The target was the glycerol dehydratase reactivase beta/small subunit family protein from Oscillospiraceae.

Target sequence: MRPVEQERPTIKVFVASGYGRPATLLMLLHGIEEESIPFQVLEEQKGDAVALAWEASHQSRLEVGLGLDHDKLALHFGKLEADHPLFVISARSPEEQVRAIGANAARLVKKLPFKPLERQEEVNR

Starting nanobody, numbered sequentially along the chain: QVQLQESGGGLVQAGGSLRLSCAASGSSIRNLYVGWYRQAPGKQREFVAISWKDNIDYAGSVKGRFTISRDNAKNTVYLQMNSLEPEDTAVYYCNVFGGNKFYWGQGTQVTVSA

Computed backbone of the complex, before any changes:
């Protein structure tokens, strides 16, 4: 038996092709890091934020996915329908909100209360 | 793996300038996210500046006063800080993200006196 790859289950973070907001991405990732849940970033993905988050949640053993595009950041959970993400915020949201959606991905895994975000009623249609 | 060492911190009067340096070793930073964060006592670590490929961005509170740059040949990241204010007092951390990992320096203290 070879040494077990200590690949811990991760939140998946899918980033759209041509993504140009590194500060926003890293702020979101710091939100996850501060909550101590492992994550994996996959760049240059096809799709919008909600679709990416949904795909990410289905590739995550934790069933938690984040999607980023030029316009929106989305948090999804693997048991939800594709067009009903848990949270969507503007990619231009204040730093605190960007950090919070990242933290909420980890808090979903830990079953802790979410940090406040404006819940997007109209999810990508 | 990437190891980071900051230098250039210190005590400076309001309105003054400092230049922070971050020497990276272990891997090239050429294709990595590189940036600066800061943390004042009792506060959360906050974003200051980031560079990735042709993209550069700044926190609103430092835009126009701070400049991030990098020298890939020297594997070094810089933060030029001008027009310093007492509110800029913090420990400044060099940060690199690549291979799905964050790498942090030990931090360098910047203190801006009134």

All structures and changes in binding described here came from computation, not from experiment.

The first trial made N55D+I56L in the binder's CDR2. Asn55 rested against target Pro22, while Ile56 had no lasting contact. The variant came out about level in the prediction. Asp55 still met Pro22 and Leu56 stayed out of the interface, so the starting design remained the parent, the design on which the next mutations were made.

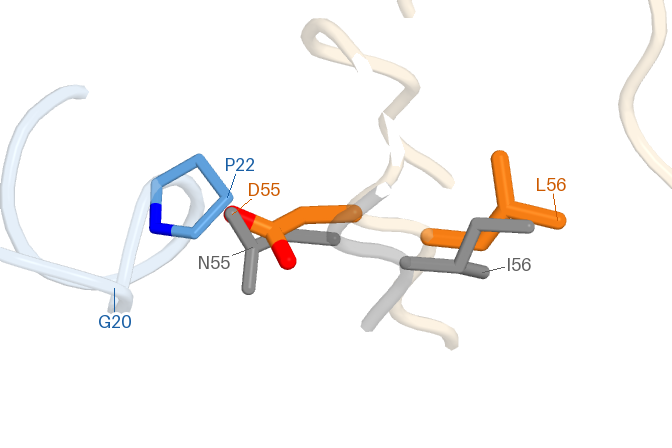
N55D+I56L near target Gly20 and Pro22, with old side chains in gray, new ones in orange and target residues in blue. Each close-up shows one of several predicted models, with close polar atoms joined by dashes; the text counts only contacts that most of the models share.

Trial 2, N55S+F102P, changed Asn55 again along with CDR3's Phe102, whose ring lay against target Leu26, Leu29, His30, Glu33 and Phe39. By the model, this variant was far less likely to bind. It could not be placed reliably on the target, perhaps because proline removed a broad packing surface and constrained the backbone, though the two mutations were not separated.

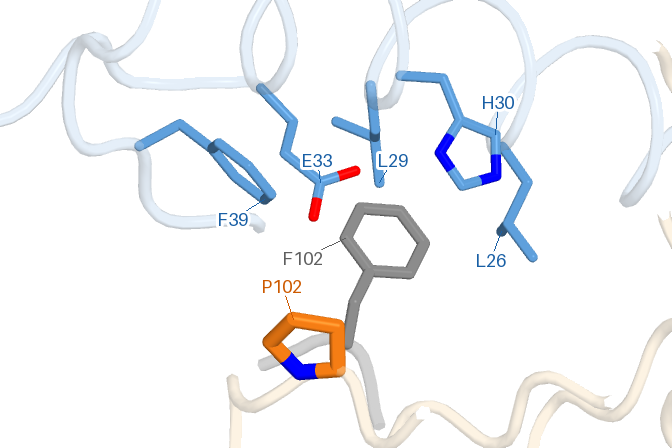
F102P, overlaid on the parent's pose, with target Leu26, Leu29, His30, Glu33 and Phe39.

In trial 3, N95D+N100Q+F102V altered three CDR3 residues. Alongside Phe102's contacts, Asn95 grazed target Leu26 and His30, and Asn100 touched target Gln40 and hydrogen-bonded to the backbone of Val41. The result was far inferior by the score. No dependable pose emerged, leaving it unclear whether the added charge, the longer amide or the short valine was responsible.

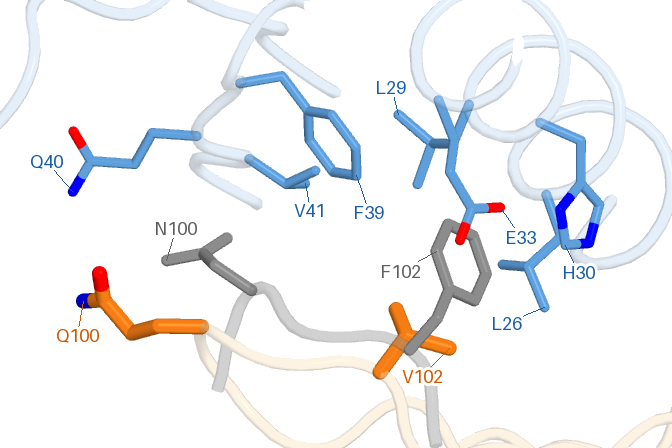
F102V and N100Q, overlaid on the parent's pose, near target Leu29, Glu33, Phe39, Gln40 and Val41.

Trial 4, N95L+F102L, put leucine in place of both the lightly touching Asn95 and the broadly packed Phe102. It came out far ahead in the prediction and became the parent. Leu95 settled against target Leu26, and Leu102 against Leu29 and Glu33. Target Leu26 also exchanged binder Tyr33 and Phe97 for the framework's Tyr37 and Phe47. The leucines may have let the target helix seat differently, but neither could be credited alone.

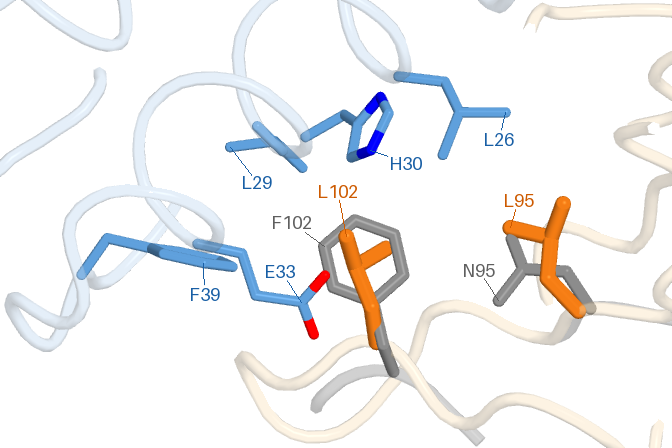
N95L+F102L beside target Leu26, Leu29, His30, Glu33 and Phe39.

Next, trial 5 introduced L32D+W52H+D57E. Leu32 in CDR1 had no stable contact, while in CDR2 Trp52 touched target Glu43 and Asp57 touched Ala23. The variant was superior by the score, and all three mutations were carried forward. Asp32 stayed clear of the target and His52 only brushed Pro22, but Glu57 lay along Arg21, Pro22 and Ala23 and hydrogen-bonded to the Ala23 backbone. Its extra methylene plausibly brought the carboxylate within reach of the start of the helix, where backbone NH groups often lack partners, although the other mutations may have contributed.

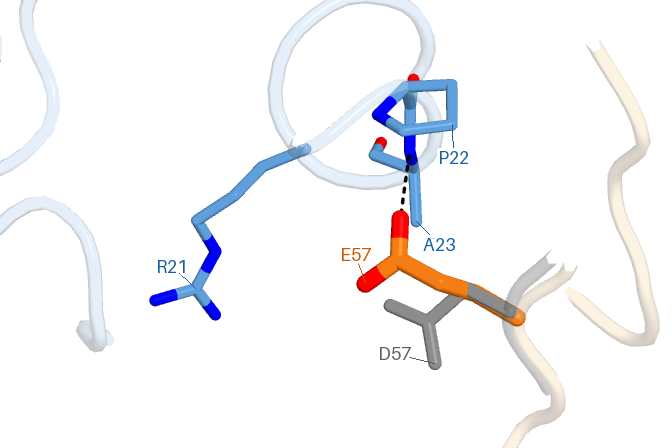
D57E with target Arg21, Pro22 and Ala23.

Trial 6 tested L95K+L102R. In the parent, Leu95 contacted target Leu26, and Leu102 contacted Leu29, Glu33 and Phe39. The pair fell far behind in the prediction, with no reliable pose. Two long, positively charged side chains were probably costly to bury against this largely nonpolar patch.

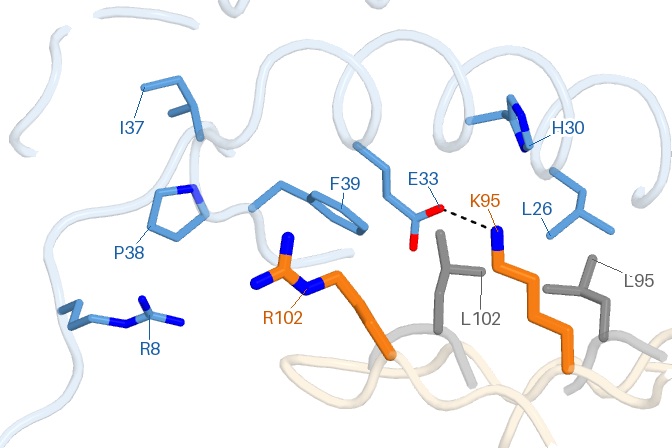
L95K+L102R amid target residues including Leu26, His30, Glu33 and Phe39.

Trial 7 made the single mutation E57G, removing the side chain that spanned target Arg21 to Ala23 and bonded to the backbone there. The model rated it far less likely to bind and found no convincing placement. This suggested that the glutamate helped anchor CDR2, though glycine's flexibility could also have unsettled the binder.

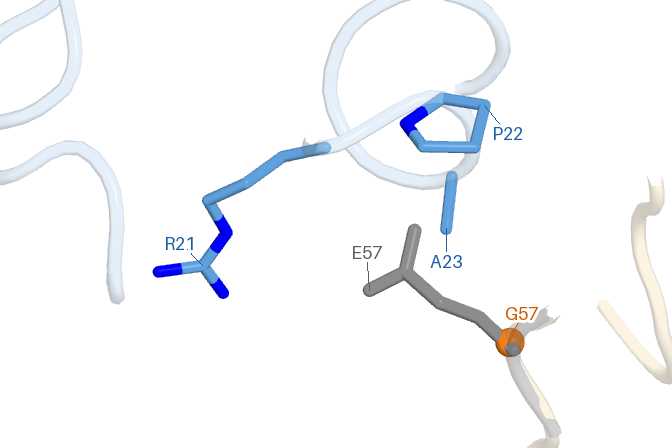
E57G, overlaid on the parent's pose, beside target Arg21, Pro22 and Ala23.

All three CDRs changed in trial 8, Y33I+N55I+L102G. Tyr33 lay against target Pro22, Leu25 and Leu26 and hydrogen-bonded to Glu43; Asn55 touched Gly20 and Pro22; Leu102 covered Leu29, Glu33 and Phe39. By the score, the variant was far inferior. Its pose was too uncertain to interpret, but losing a hydrogen bond donor and considerable packing surface together was a plausible cause.

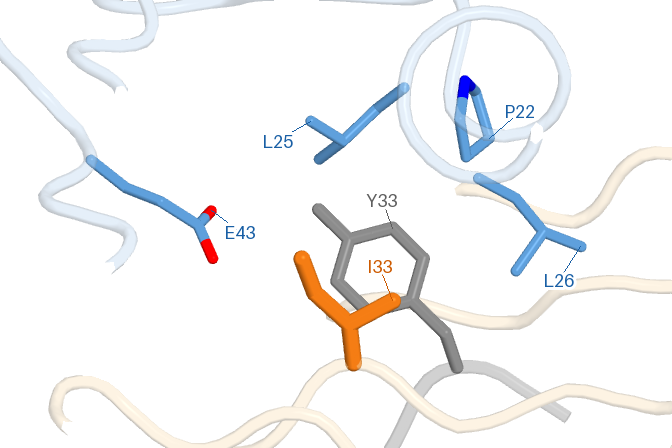
Y33I with target Pro22, Leu25, Leu26 and Glu43.

Trial 9, N55Y+L95W, placed aromatic rings where Asn55 met target Gly20 and Pro22 and where Leu95 met Leu26. It came out far behind the parent in the prediction. Tyr55 and Trp95 still reached Pro22 and Leu26, respectively, but binder Glu57 lost its packing with Arg21 and Pro22, and Tyr33 lost Leu25. The added bulk may have displaced useful neighbors.

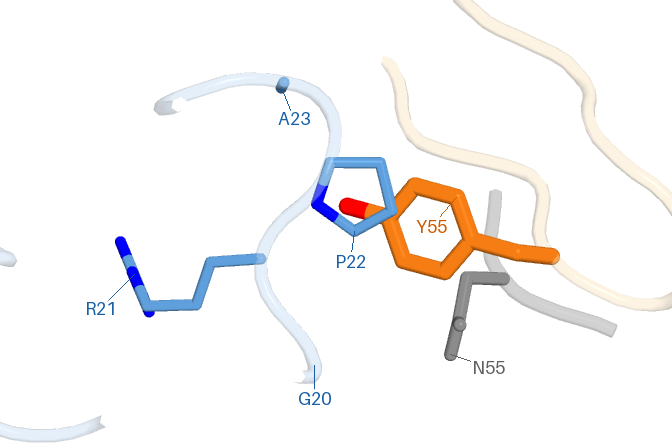
N55Y beside target Gly20, Arg21, Pro22 and Ala23.

In trial 10, N55P+E57S replaced the two CDR2 residues that together covered target Gly20 through Ala23. Binding was far less likely, by the model, and no trustworthy pose was found. Serine may have been too short to stand in for glutamate, in keeping with E57G, while proline may have distorted the loop.

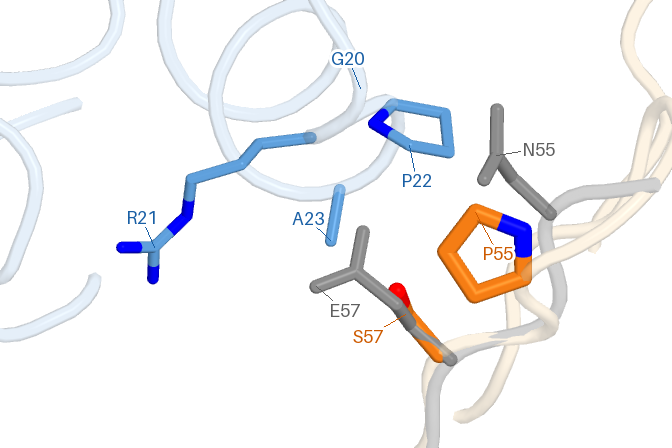
N55P+E57S, overlaid on the parent's pose, with target Gly20 through Ala23.

Trial 11, F97W, enlarged a CDR3 ring that sat among target Leu26, Leu29, Phe39 and Val41. This proved far inferior by the score. Trp97 gained Leu25 but lost Phe39, and elsewhere binder Asn55, Asn100 and Leu102 lost their packing with Gly20, Val41 and Phe39, respectively. In this parent, the larger ring seemed to fit only by shifting the surrounding interface.

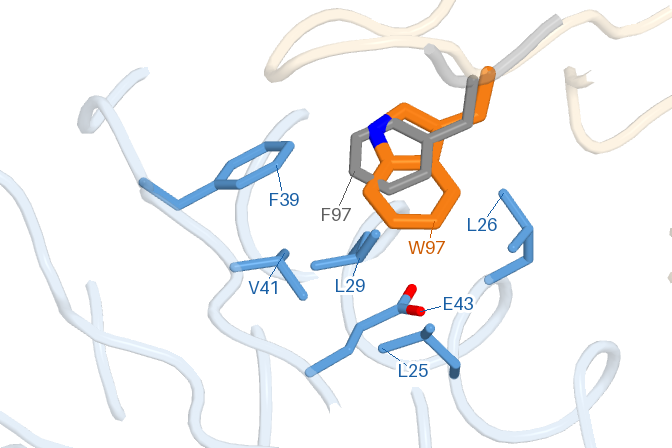
F97W among target Leu25, Leu26, Leu29, Phe39, Val41 and Glu43.

With Y33F, trial 12 removed only the hydroxyl through which Tyr33 bonded to target Glu43. The prediction put the variant far behind. Phe33 kept the ring contacts with Pro22, Leu25 and Leu26, but the hydrogen bond was gone, as was binder Asn100's packing against Val41. So small a chemical change pointed to the polar link with Glu43 as an important part of the interface.

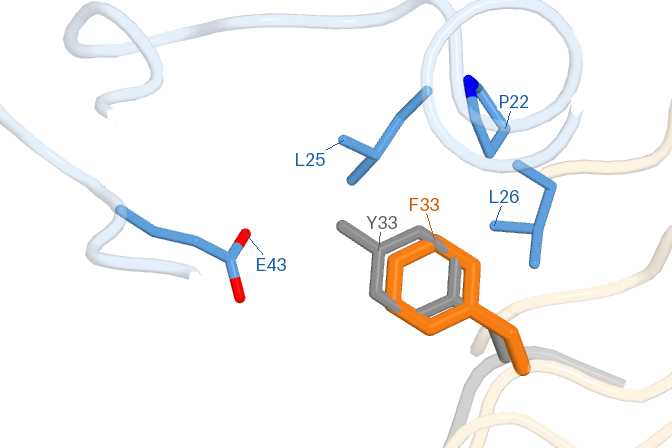
Y33F with target Pro22, Leu25, Leu26 and Glu43.

Trial 13 combined H52L+L102K. His52 had only grazed target Pro22, whereas Leu102 rested on Leu29, Glu33 and Phe39. The variant was far less likely to bind, by the model. Leu52 made no lasting contact, and Lys102 formed a salt bridge with Glu33 but left Leu29 and Phe39. In the framework, Tyr37 lost target His30, and Gln44 and Arg45 lost their hydrogen bonds to target Arg99. The new charge pair apparently could not repay these losses.

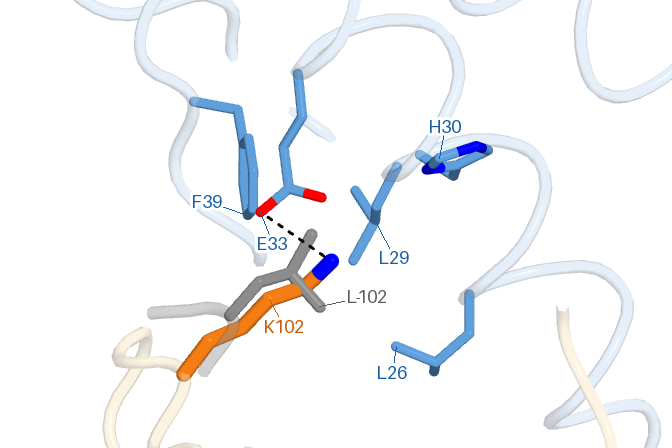
L102K beside target Leu26, Leu29, His30, Glu33 and Phe39.

Trial 14, Y33R+F97W, changed both the tyrosine bonded to target Glu43 and the phenylalanine among Leu26, Leu29, Phe39 and Val41. It was about equal to the parent by the score and was not kept. Arg33 formed a salt bridge with Glu43, Trp97 met Leu25 and Leu29, and binder Tyr37 and Phe47 regained Leu26. Since F97W alone had fared so poorly, arginine appeared to compensate, perhaps by making room for tryptophan while preserving a link to Glu43.

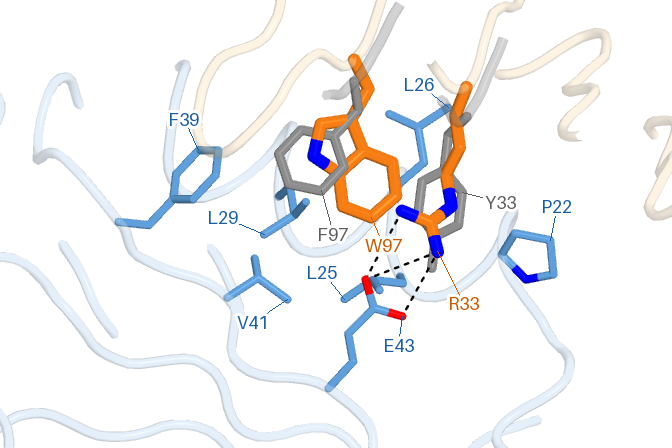
Y33R+F97W with target residues including Leu25, Leu26, Leu29 and Glu43.

In trial 15, L95N returned the leucine lying against target Leu26 to the original asparagine. It came out ahead in the prediction and became the parent. Asn95 now hydrogen-bonded to target His30, which binder Leu102 also reached, although Phe47 lost Met27. A polar partner for His30 seemed to suit this setting better than extra nonpolar packing. The result also hinted that F102L had driven the gain in trial 4, though the background had since changed.

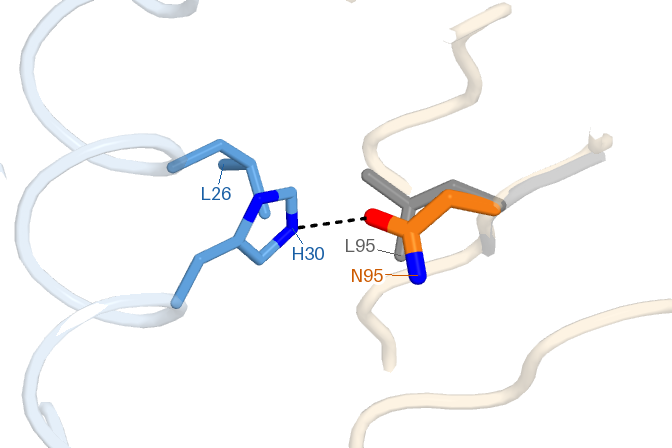
L95N with target Leu26 and His30.

Trial 16, Y33S+N95S, shortened the binder's hydrogen bond partners for target Glu43 and His30, the first of which also covered Pro22, Leu25 and Leu26. The model judged the variant far less likely to bind. Ser33 had no stable contact, Ser95 only brushed His30, and binder Asn55 lost Gly20. The serines were probably too short to bridge these gaps.

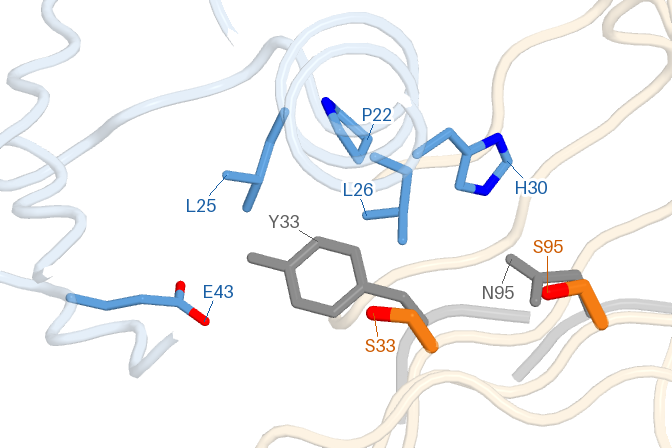
Y33S+N95S with target Pro22, Leu25, Leu26, His30 and Glu43.

The best design was the one from trial 15, which differed from the start by L32D+W52H+D57E+F102L. It came out far ahead of the starting nanobody in the prediction, with a confidently modelled interface.

Final sequence: QVQLQESGGGLVQAGGSLRLSCAASGSSIRNDYVGWYRQAPGKQREFVAISHKDNIEYAGSVKGRFTISRDNAKNTVYLQMNSLEPEDTAVYYCNVFGGNKLYWGQGTQVTVSA

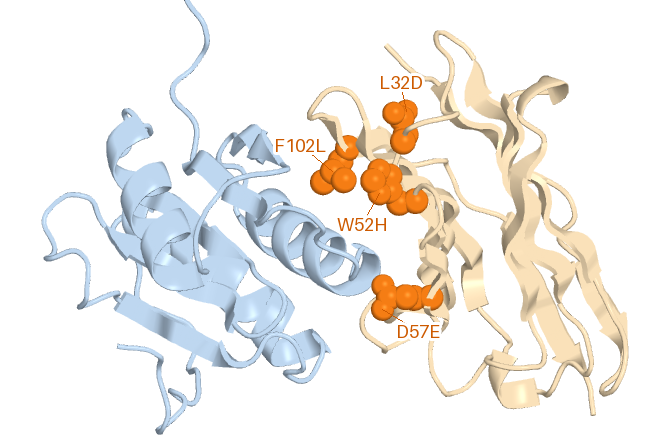
The whole final complex, with the target in pale blue, the binder in pale orange and side chains that differ from the start as orange spheres.

Overall, the predictions favored a binder that covered the target helix from Pro22 to Glu33 and the neighboring strand with well-sized nonpolar side chains, bordered by hydrogen bonds. Binder Phe97 and Leu102 suited the patch around target Leu29 and Phe39. Position 33 needed a polar group that reached target Glu43, supplied by tyrosine or, alongside Trp97, by arginine. Glutamate was favored at 57, where it reached the Ala23 backbone, and asparagine at 95, where it bonded to His30. Binder Ile50, Asn55 and Asn100 and the framework's Tyr37, Gln44, Arg45, Phe47 and Trp104 completed the interface, though none was tested alone.

The predictions disfavored removing the Tyr33 hydroxyl or the Glu57 side chain, and enlarging Phe97 on its own. Less directly, since the evidence came from combined mutations, they also argued against charged or very bulky residues at 95, and against proline, small residues or positive charges at 102, even when a salt bridge formed.